The target is a phosphocarrier protein from Eggerthellaceae: MFSEKVTLVNPQGFHMRPASLIVAEVGKHDATVTIVRDGNEIPGNSLMAMMAAGIKCGEEIEIRAEGPEEEAAGRAIVDFIASGMGD

The starting binder is a nanobody, numbered sequentially along its chain: DVQLVESGGGLVQAGGSLGLSCAASGTISSLNIMGWYRQAPGKQREMVATSLSGGFTDYADSAKGRFTISRDNAKNTVYLQMNSLKPEDTAVYYCNYLDLGAPPGEPDYWGQGTQVTVSS

Backbone model:
């Protein structure tokens, strides 16, 4: 299982565009991605759940990935978040 | 720029079915998200269903099990099949398009809306 913590650095945090891009990236991999925030698990393939969570700039979250491509999936998502999610 | 044209709205009895379509034209990106939103009188606009160009779909709890979003990428068209309709589904239904590769300041696009009315 891949597991790594990452902190959001973009001013708007999780909003529609970066959440949608995460869902798209997760769909490229044979792995289940989960975002963990304050002990709450958010499915990496659910735009609705990510938007409802309202994760903001400066928050630290954990990215978990499990499956045949868990390392590639987890690395891609962590790096995307760390880079500012295109913002 | 993108233009969205909705169709398929109308009046239907409770328990009935109705299909909506939304055709997008203009400069359509290969990586986009399209979706259906609705706004009932006196309420805020709410997300109903979304379809990512890569195939993922998601639904509001109120739509799960009754509504199905689908898309035809060759026609840049998204559909919403609504079954087991209830009077509380009465709203103006709007199509939305967002280019996921666009810069952060680029706006999303909205259709003009199509009225769905469910009589008891």
């Amino acid at each position: 299982m891949f597991s790594e913590k990452v902190t959001l650095v973009n001013p708007q945090g999780f909003h529609m565009r970066p959440a949608s891009l995460i869902v798209a990236e997760v769909g490229k991999h044979d792995a289940t991605v989960t975002i963990v925030r304050d002990g709450n698990e958010i499915p990496g393939n659910s735009l609705m759940a990510m938007m409802a969570a309202g994760i903001k700039c400066g928050e630290e979250i954990e990215i978990r990935a499990e499956g045949p491509e868990e390392e590639a999936a987890g690395r891609a998502i962590v790096d995307f978040i760390a880079s500012g999610m295109g913002d | 720029d993108v233009q969205l044209v909705e169709s398929g709205g109308g009046l239907v009895q409770a328990g009935g079915s109705l299909g909506l379509s939304c055709a997008a034209s203009g400069t359509i990106s290969s990586l986009n998200i399209m979706g259906w939103y609705r706004q009932a009188p006196g309420k805020q606009r709410e997300m109903v269903a979304t379809s990512l160009s890569g195939g993922f779909t998601d639904y509001a709890d109120s739509a799960k099990g009754r509504f199905t979003i689908s898309r035809d990428n060759a026609k840049n068209t998204v559909y919403l099949q609504m079954n087991s309709l209830k009077p509380e589904d009465t709203a103006v239904y709007y199509c939305n398009y967002l280019d996921l590769g666009a810069p952060p300041g680029e706006p999303d696009y909205w259709g003009q809306g199509t009225q769905v009315t469910v009589s008891s």

All structures and binding outcomes here are computed by a structure prediction model, and none is measured.

## Mutant 1

Does L31→V/E106→W make the nanobody a better binder? No, it is predicted to be worse than the starting design, which remains the running best. Originally, L31 in CDR1 only grazes target L21 and A24, while E106 in CDR3 hydrogen-bonds through its backbone to target R17. Tryptophan might disturb that loop, but the mutant cannot be placed reliably and neither mutation is isolated.

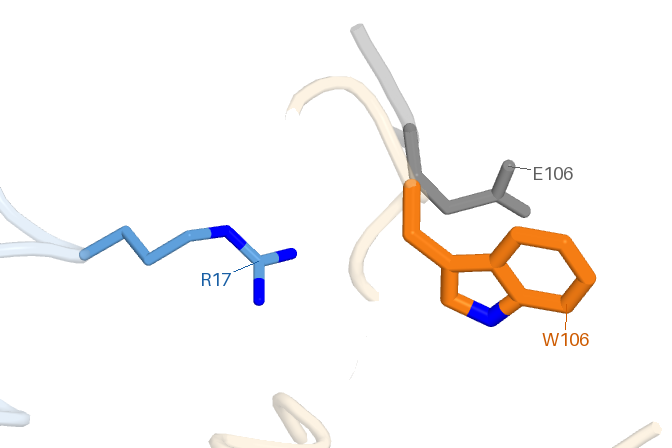
E106→W beside target R17, with the old side chain gray, the new one orange and target residues blue. Throughout, dashed lines are the polar contacts of just the one model drawn; the description keeps to bonds found in a majority of the models.

## Mutant 2

Is L98→F likely to hurt the interaction? Yes, it likely does. L98 in CDR3 rests against target M16 and R17. The mutant's placement is uncertain, but a rigid aromatic ring may fit this spot less well than leucine.

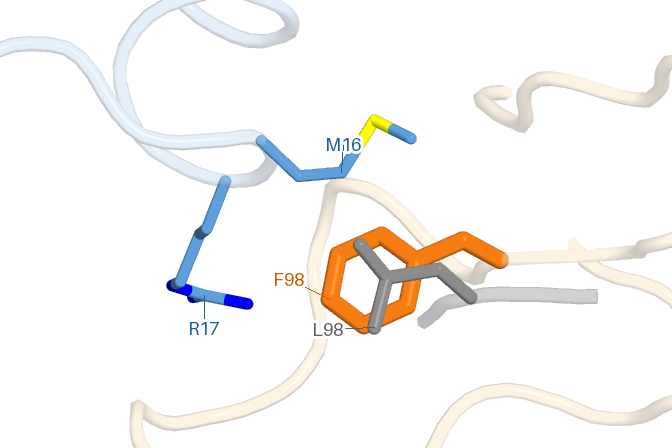
L98→F with target M16 and R17.

## Mutant 3

Does the L31→F/L100→Y mutant gain or lose affinity? It is predicted to lose a great deal. L31 is peripheral, but L100 in CDR3 lies along a target helix, touching R17, S20 and L21. Tyrosine may be too bulky there, though two mutations and no dependable structure leave the cause open.

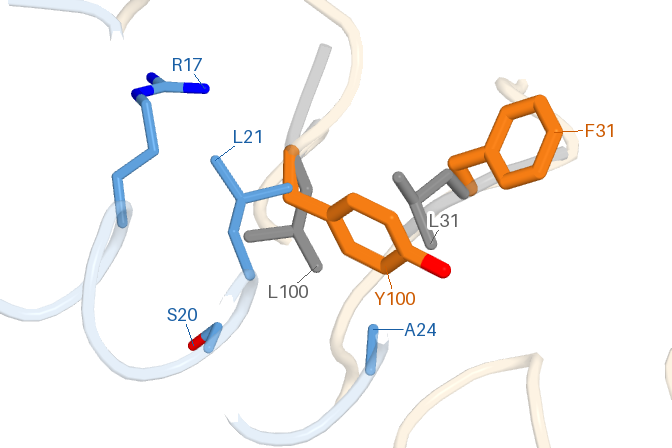
L31→F/L100→Y laid onto the earlier design's pose, with target R17, S20, L21 and A24.

## Mutant 4

If we introduce D58→N, does binding go down? Yes, predicted binding drops sharply. D58 in CDR2 hydrogen-bonds to target S46 and the backbone of L47 and M48, and also touches M48. Asparagine is similar in size but loses the charge and trades an acceptor oxygen for a donor group. No reliable complex emerges, but the result suggests that these backbone NH groups favor a carboxylate.

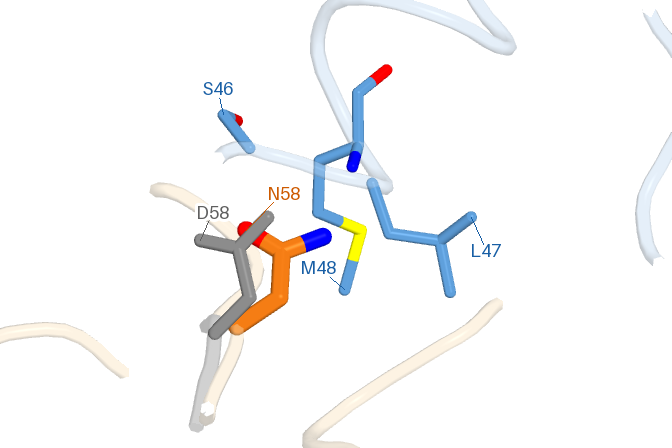
D58→N laid onto the earlier design's pose, with target S46, L47 and M48.

## Mutant 5

Does T57→I/L98→F make a better binder? No, the prediction is for a worse one. T57 in CDR2 has no lasting target contact, whereas L98 meets target M16 and R17. The mutant's arrangement is unresolved, but L98→F is unfavorable alone and could account for the loss.

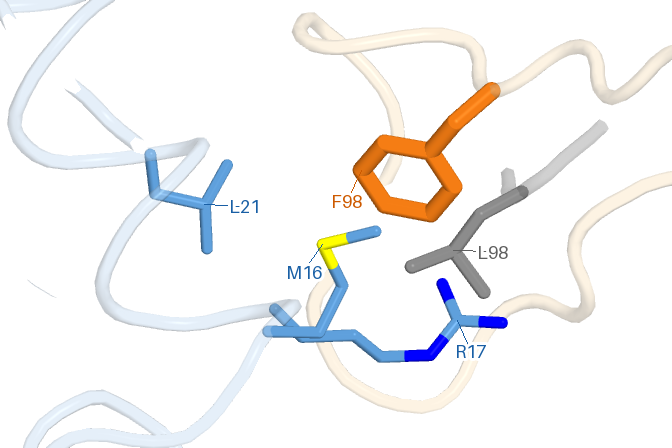
L98→F with target M16, R17 and L21.

## Mutant 6

Should we expect D58→G/P104→T to hurt the interaction? Yes, badly. Glycine removes the side chain that bonds to target S46, L47 and M48, while threonine replaces a CDR3 proline resting against target D87. The model settles on no clear placement. Mutant 4 makes the loss of D58 the likelier cause, though a looser CDR3 could contribute.

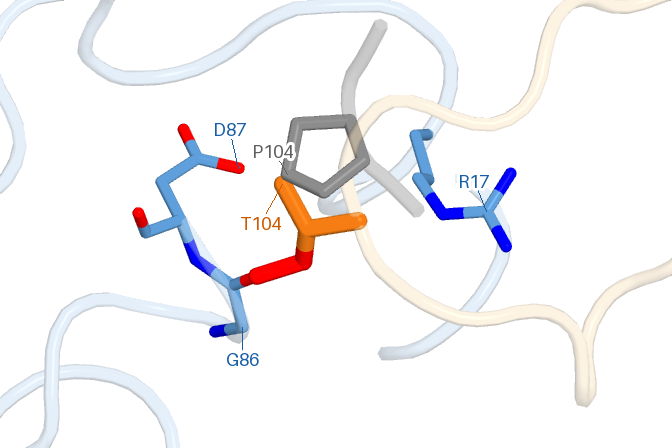
P104→T with target R17, G86 and D87.

## Mutant 7

Does the F56→I mutant gain or lose affinity? It makes a large predicted gain and becomes the running best, so I56 carries forward. F56 in CDR2 touches target V23, G27 and N45, while isoleucine touches only V23. Fewer contacts do not explain a gain. Perhaps the compact, branched side chain sits more comfortably against the helix than the ring does.

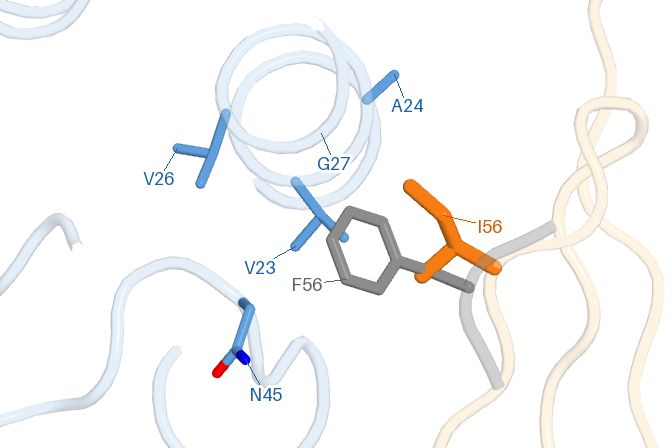
F56→I with target V23, A24, V26, G27 and N45.

## Mutant 8

If we add T50→D, does binding go down? Yes, it falls in the prediction, and the I56 design stays the running best. T50 in CDR2 touches target L47. With aspartate, the nanobody docks differently and D50 meets target M16 instead. A charge beside these nonpolar residues is plausibly costly, since it must shed water with little compensation.

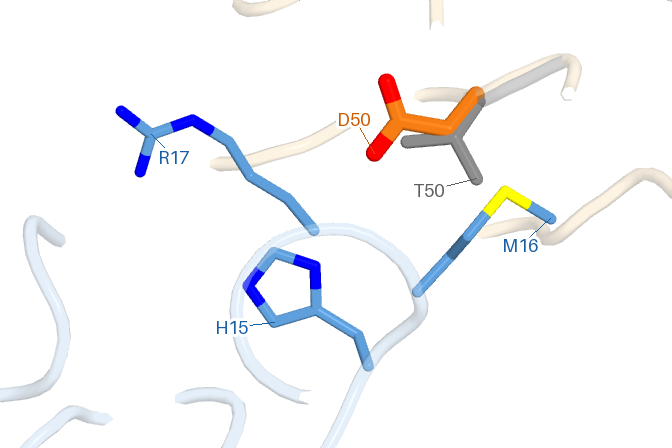
T50→D with target H15, M16 and R17, the old binder laid onto the new pose.

## Mutant 9

Does L98→F/E106→G improve the binder? No, it is predicted to be much worse. F98 keeps target R17 but loses M16, and G106 no longer makes the backbone hydrogen bond to R17. Binder L100 also loses R17, and P104 shifts from target D87 to G86. CDR3 appears to loosen its hold, and either mutation could contribute.

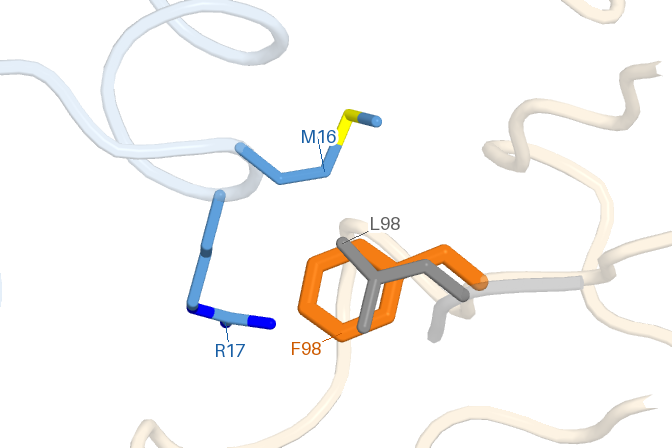
L98→F with target M16 and R17.

## Mutant 10

Is I33→V/D58→I likely to harm the interaction? Yes, the expected harm is severe. Valine shortens a CDR1 side chain that touches target S20. Isoleucine cannot reproduce the side-chain hydrogen bonds from D58 to target S46, L47 and M48. That loss is the stronger suspect, although the mutant has no trustworthy docking and the effects cannot be separated.

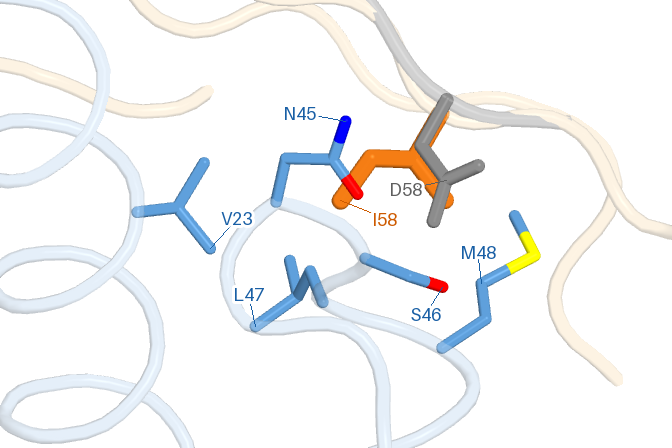
D58→I laid onto the earlier design's pose, with target V23, N45, S46, L47 and M48.

## Mutant 11

Does the L100→N mutant gain or lose affinity? It loses heavily in the prediction. Leucine covers target R17, S20 and L21, whereas the mutant's position on the target is uncertain. Polar asparagine is probably a poor partner for L21 and the hydrocarbon stretch of R17.

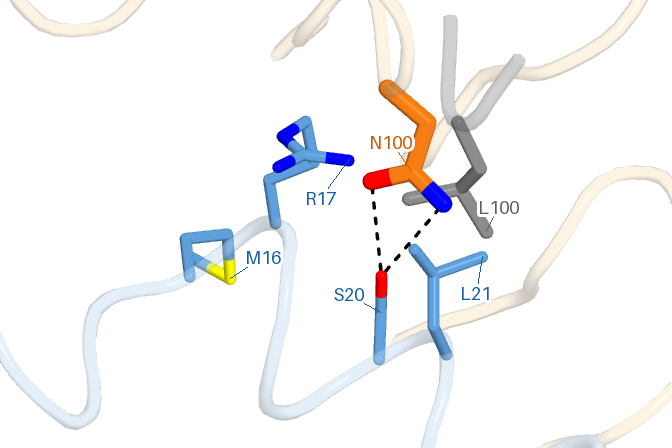
L100→N with target M16, R17, S20 and L21.

## Mutant 12

With D58→G/P104→A, does binding go down? Yes, computed binding falls steeply. A104 still touches target D87, as proline does, but G58 loses the hydrogen bonds and close contacts with target S46, L47 and M48. This points again to position 58, without ruling out a cost from replacing the proline.

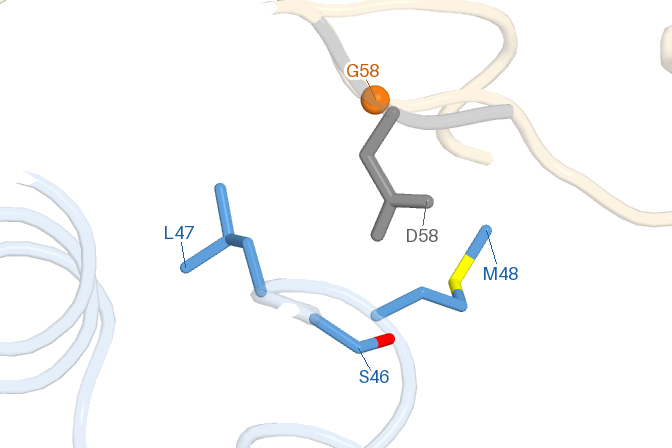
D58→G with target S46, L47 and M48.

## Mutant 13

Does I33→L/Y59→L make a better binder? Yes, it is predicted to, and both mutations join I56 in the new running best. I33 touches target S20, while L33 instead reaches the nonpolar M16 and L47. Position 59 in CDR2 only brushes target M48, before and after. Better hydrophobic contact at 33 is a plausible explanation, but no mutant isolates it.

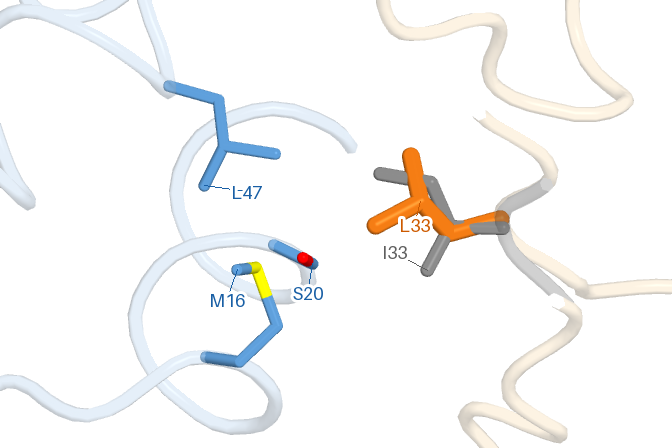
I33→L with target M16, S20 and L47.

## Mutant 14

Is S30→R/G54→T likely to hurt the interaction? No, it should help, and both mutations carry forward in the new running best. Neither position 30 in CDR1 nor 54 in CDR2 holds a consistent target contact, before or after. The contacts therefore do not explain the predicted gain.

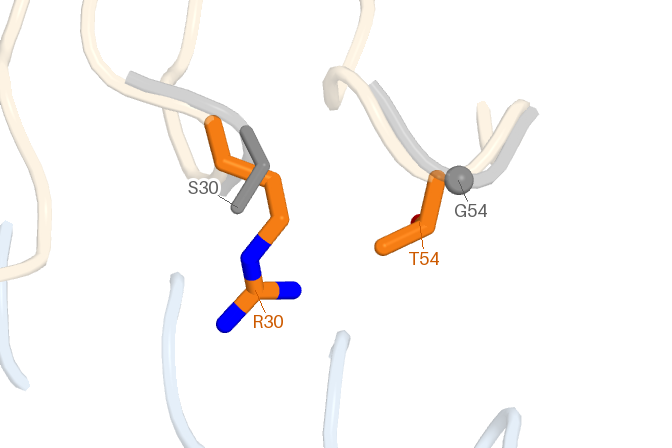
S30→R/G54→T, with no target residue close enough to be drawn.

## Mutant 15

Does the L33→M mutant gain or lose affinity? It is predicted to lose some against the running best. L33 bridges target M16 and L47, but methionine keeps only M16. Since I33 also misses L47, leucine's particular branching seems to matter beyond hydrophobicity alone.

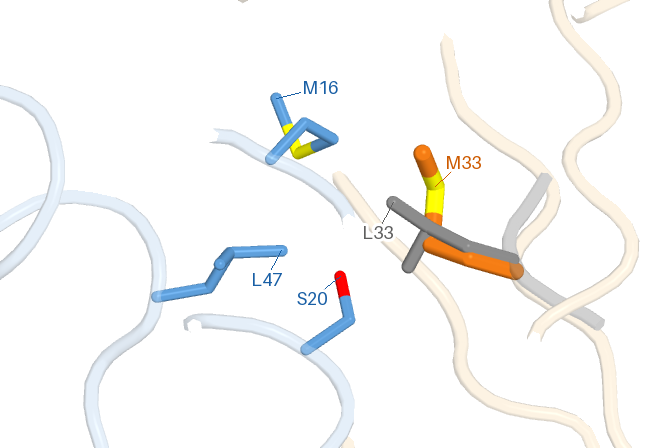
L33→M with target M16, S20 and L47.

## Mutant 16

If we introduce L31→Y/L100→I, does binding go down? Yes, predicted binding drops, and the running best is unchanged. Y31 gives up a marginal contact with target L21. I100 keeps target S20 and L21 but loses R17. Branching nearer the backbone may limit its reach, though Y31 could share the responsibility.

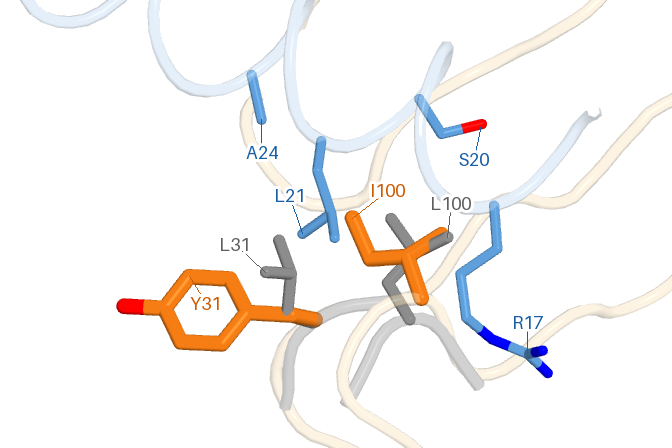
L31→Y/L100→I with target R17, S20, L21 and A24.

## The final design

Mutant 14 is the overall best, carrying S30→R/I33→L/G54→T/F56→I/Y59→L. Its modelled interface is confident, and its predicted binding is far better than that of the starting design.

Its sequence is: DVQLVESGGGLVQAGGSLGLSCAASGTISRLNLMGWYRQAPGKQREMVATSLSTGITDLADSAKGRFTISRDNAKNTVYLQMNSLKPEDTAVYYCNYLDLGAPPGEPDYWGQGTQVTVSS

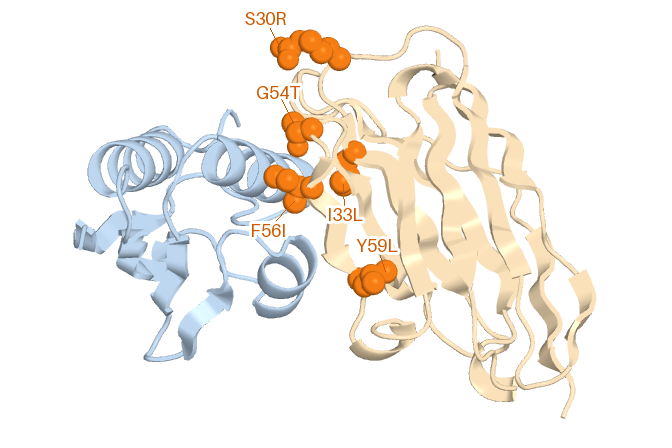
The whole final complex, with the target pale blue, the binder pale orange and side chains that differ from the start as orange spheres.

## What this target wants

The predictions favor aspartate at binder position 58, hydrogen-bonding to target S46 and the backbone of L47 and M48. Every mutant replacing it fares far worse, even with asparagine alone.

Nearby, they favor well-fitted, uncharged side chains. Binder L33, T50 and framework M47 together cover target M16, L47, M48 and M51. Binder L52 meets target V23 and A24, and I56 suits V23 better than phenylalanine does.

In CDR3, they favor leucines at 98 and 100, spanning target M16, R17, S20 and L21. The backbones of binder D99 and E106 hydrogen-bond to R17, and P104 rests against target D87. Binder R30, T54 and L59 come from favorable pairs, but their individual roles are unknown.

The predictions argue against losing the carboxylate at 58, aspartate at 50, methionine at 33, phenylalanine at 56 or 98, and asparagine at 100. Tyrosine and isoleucine at 100 also look unfavorable, though each appears only alongside another mutation.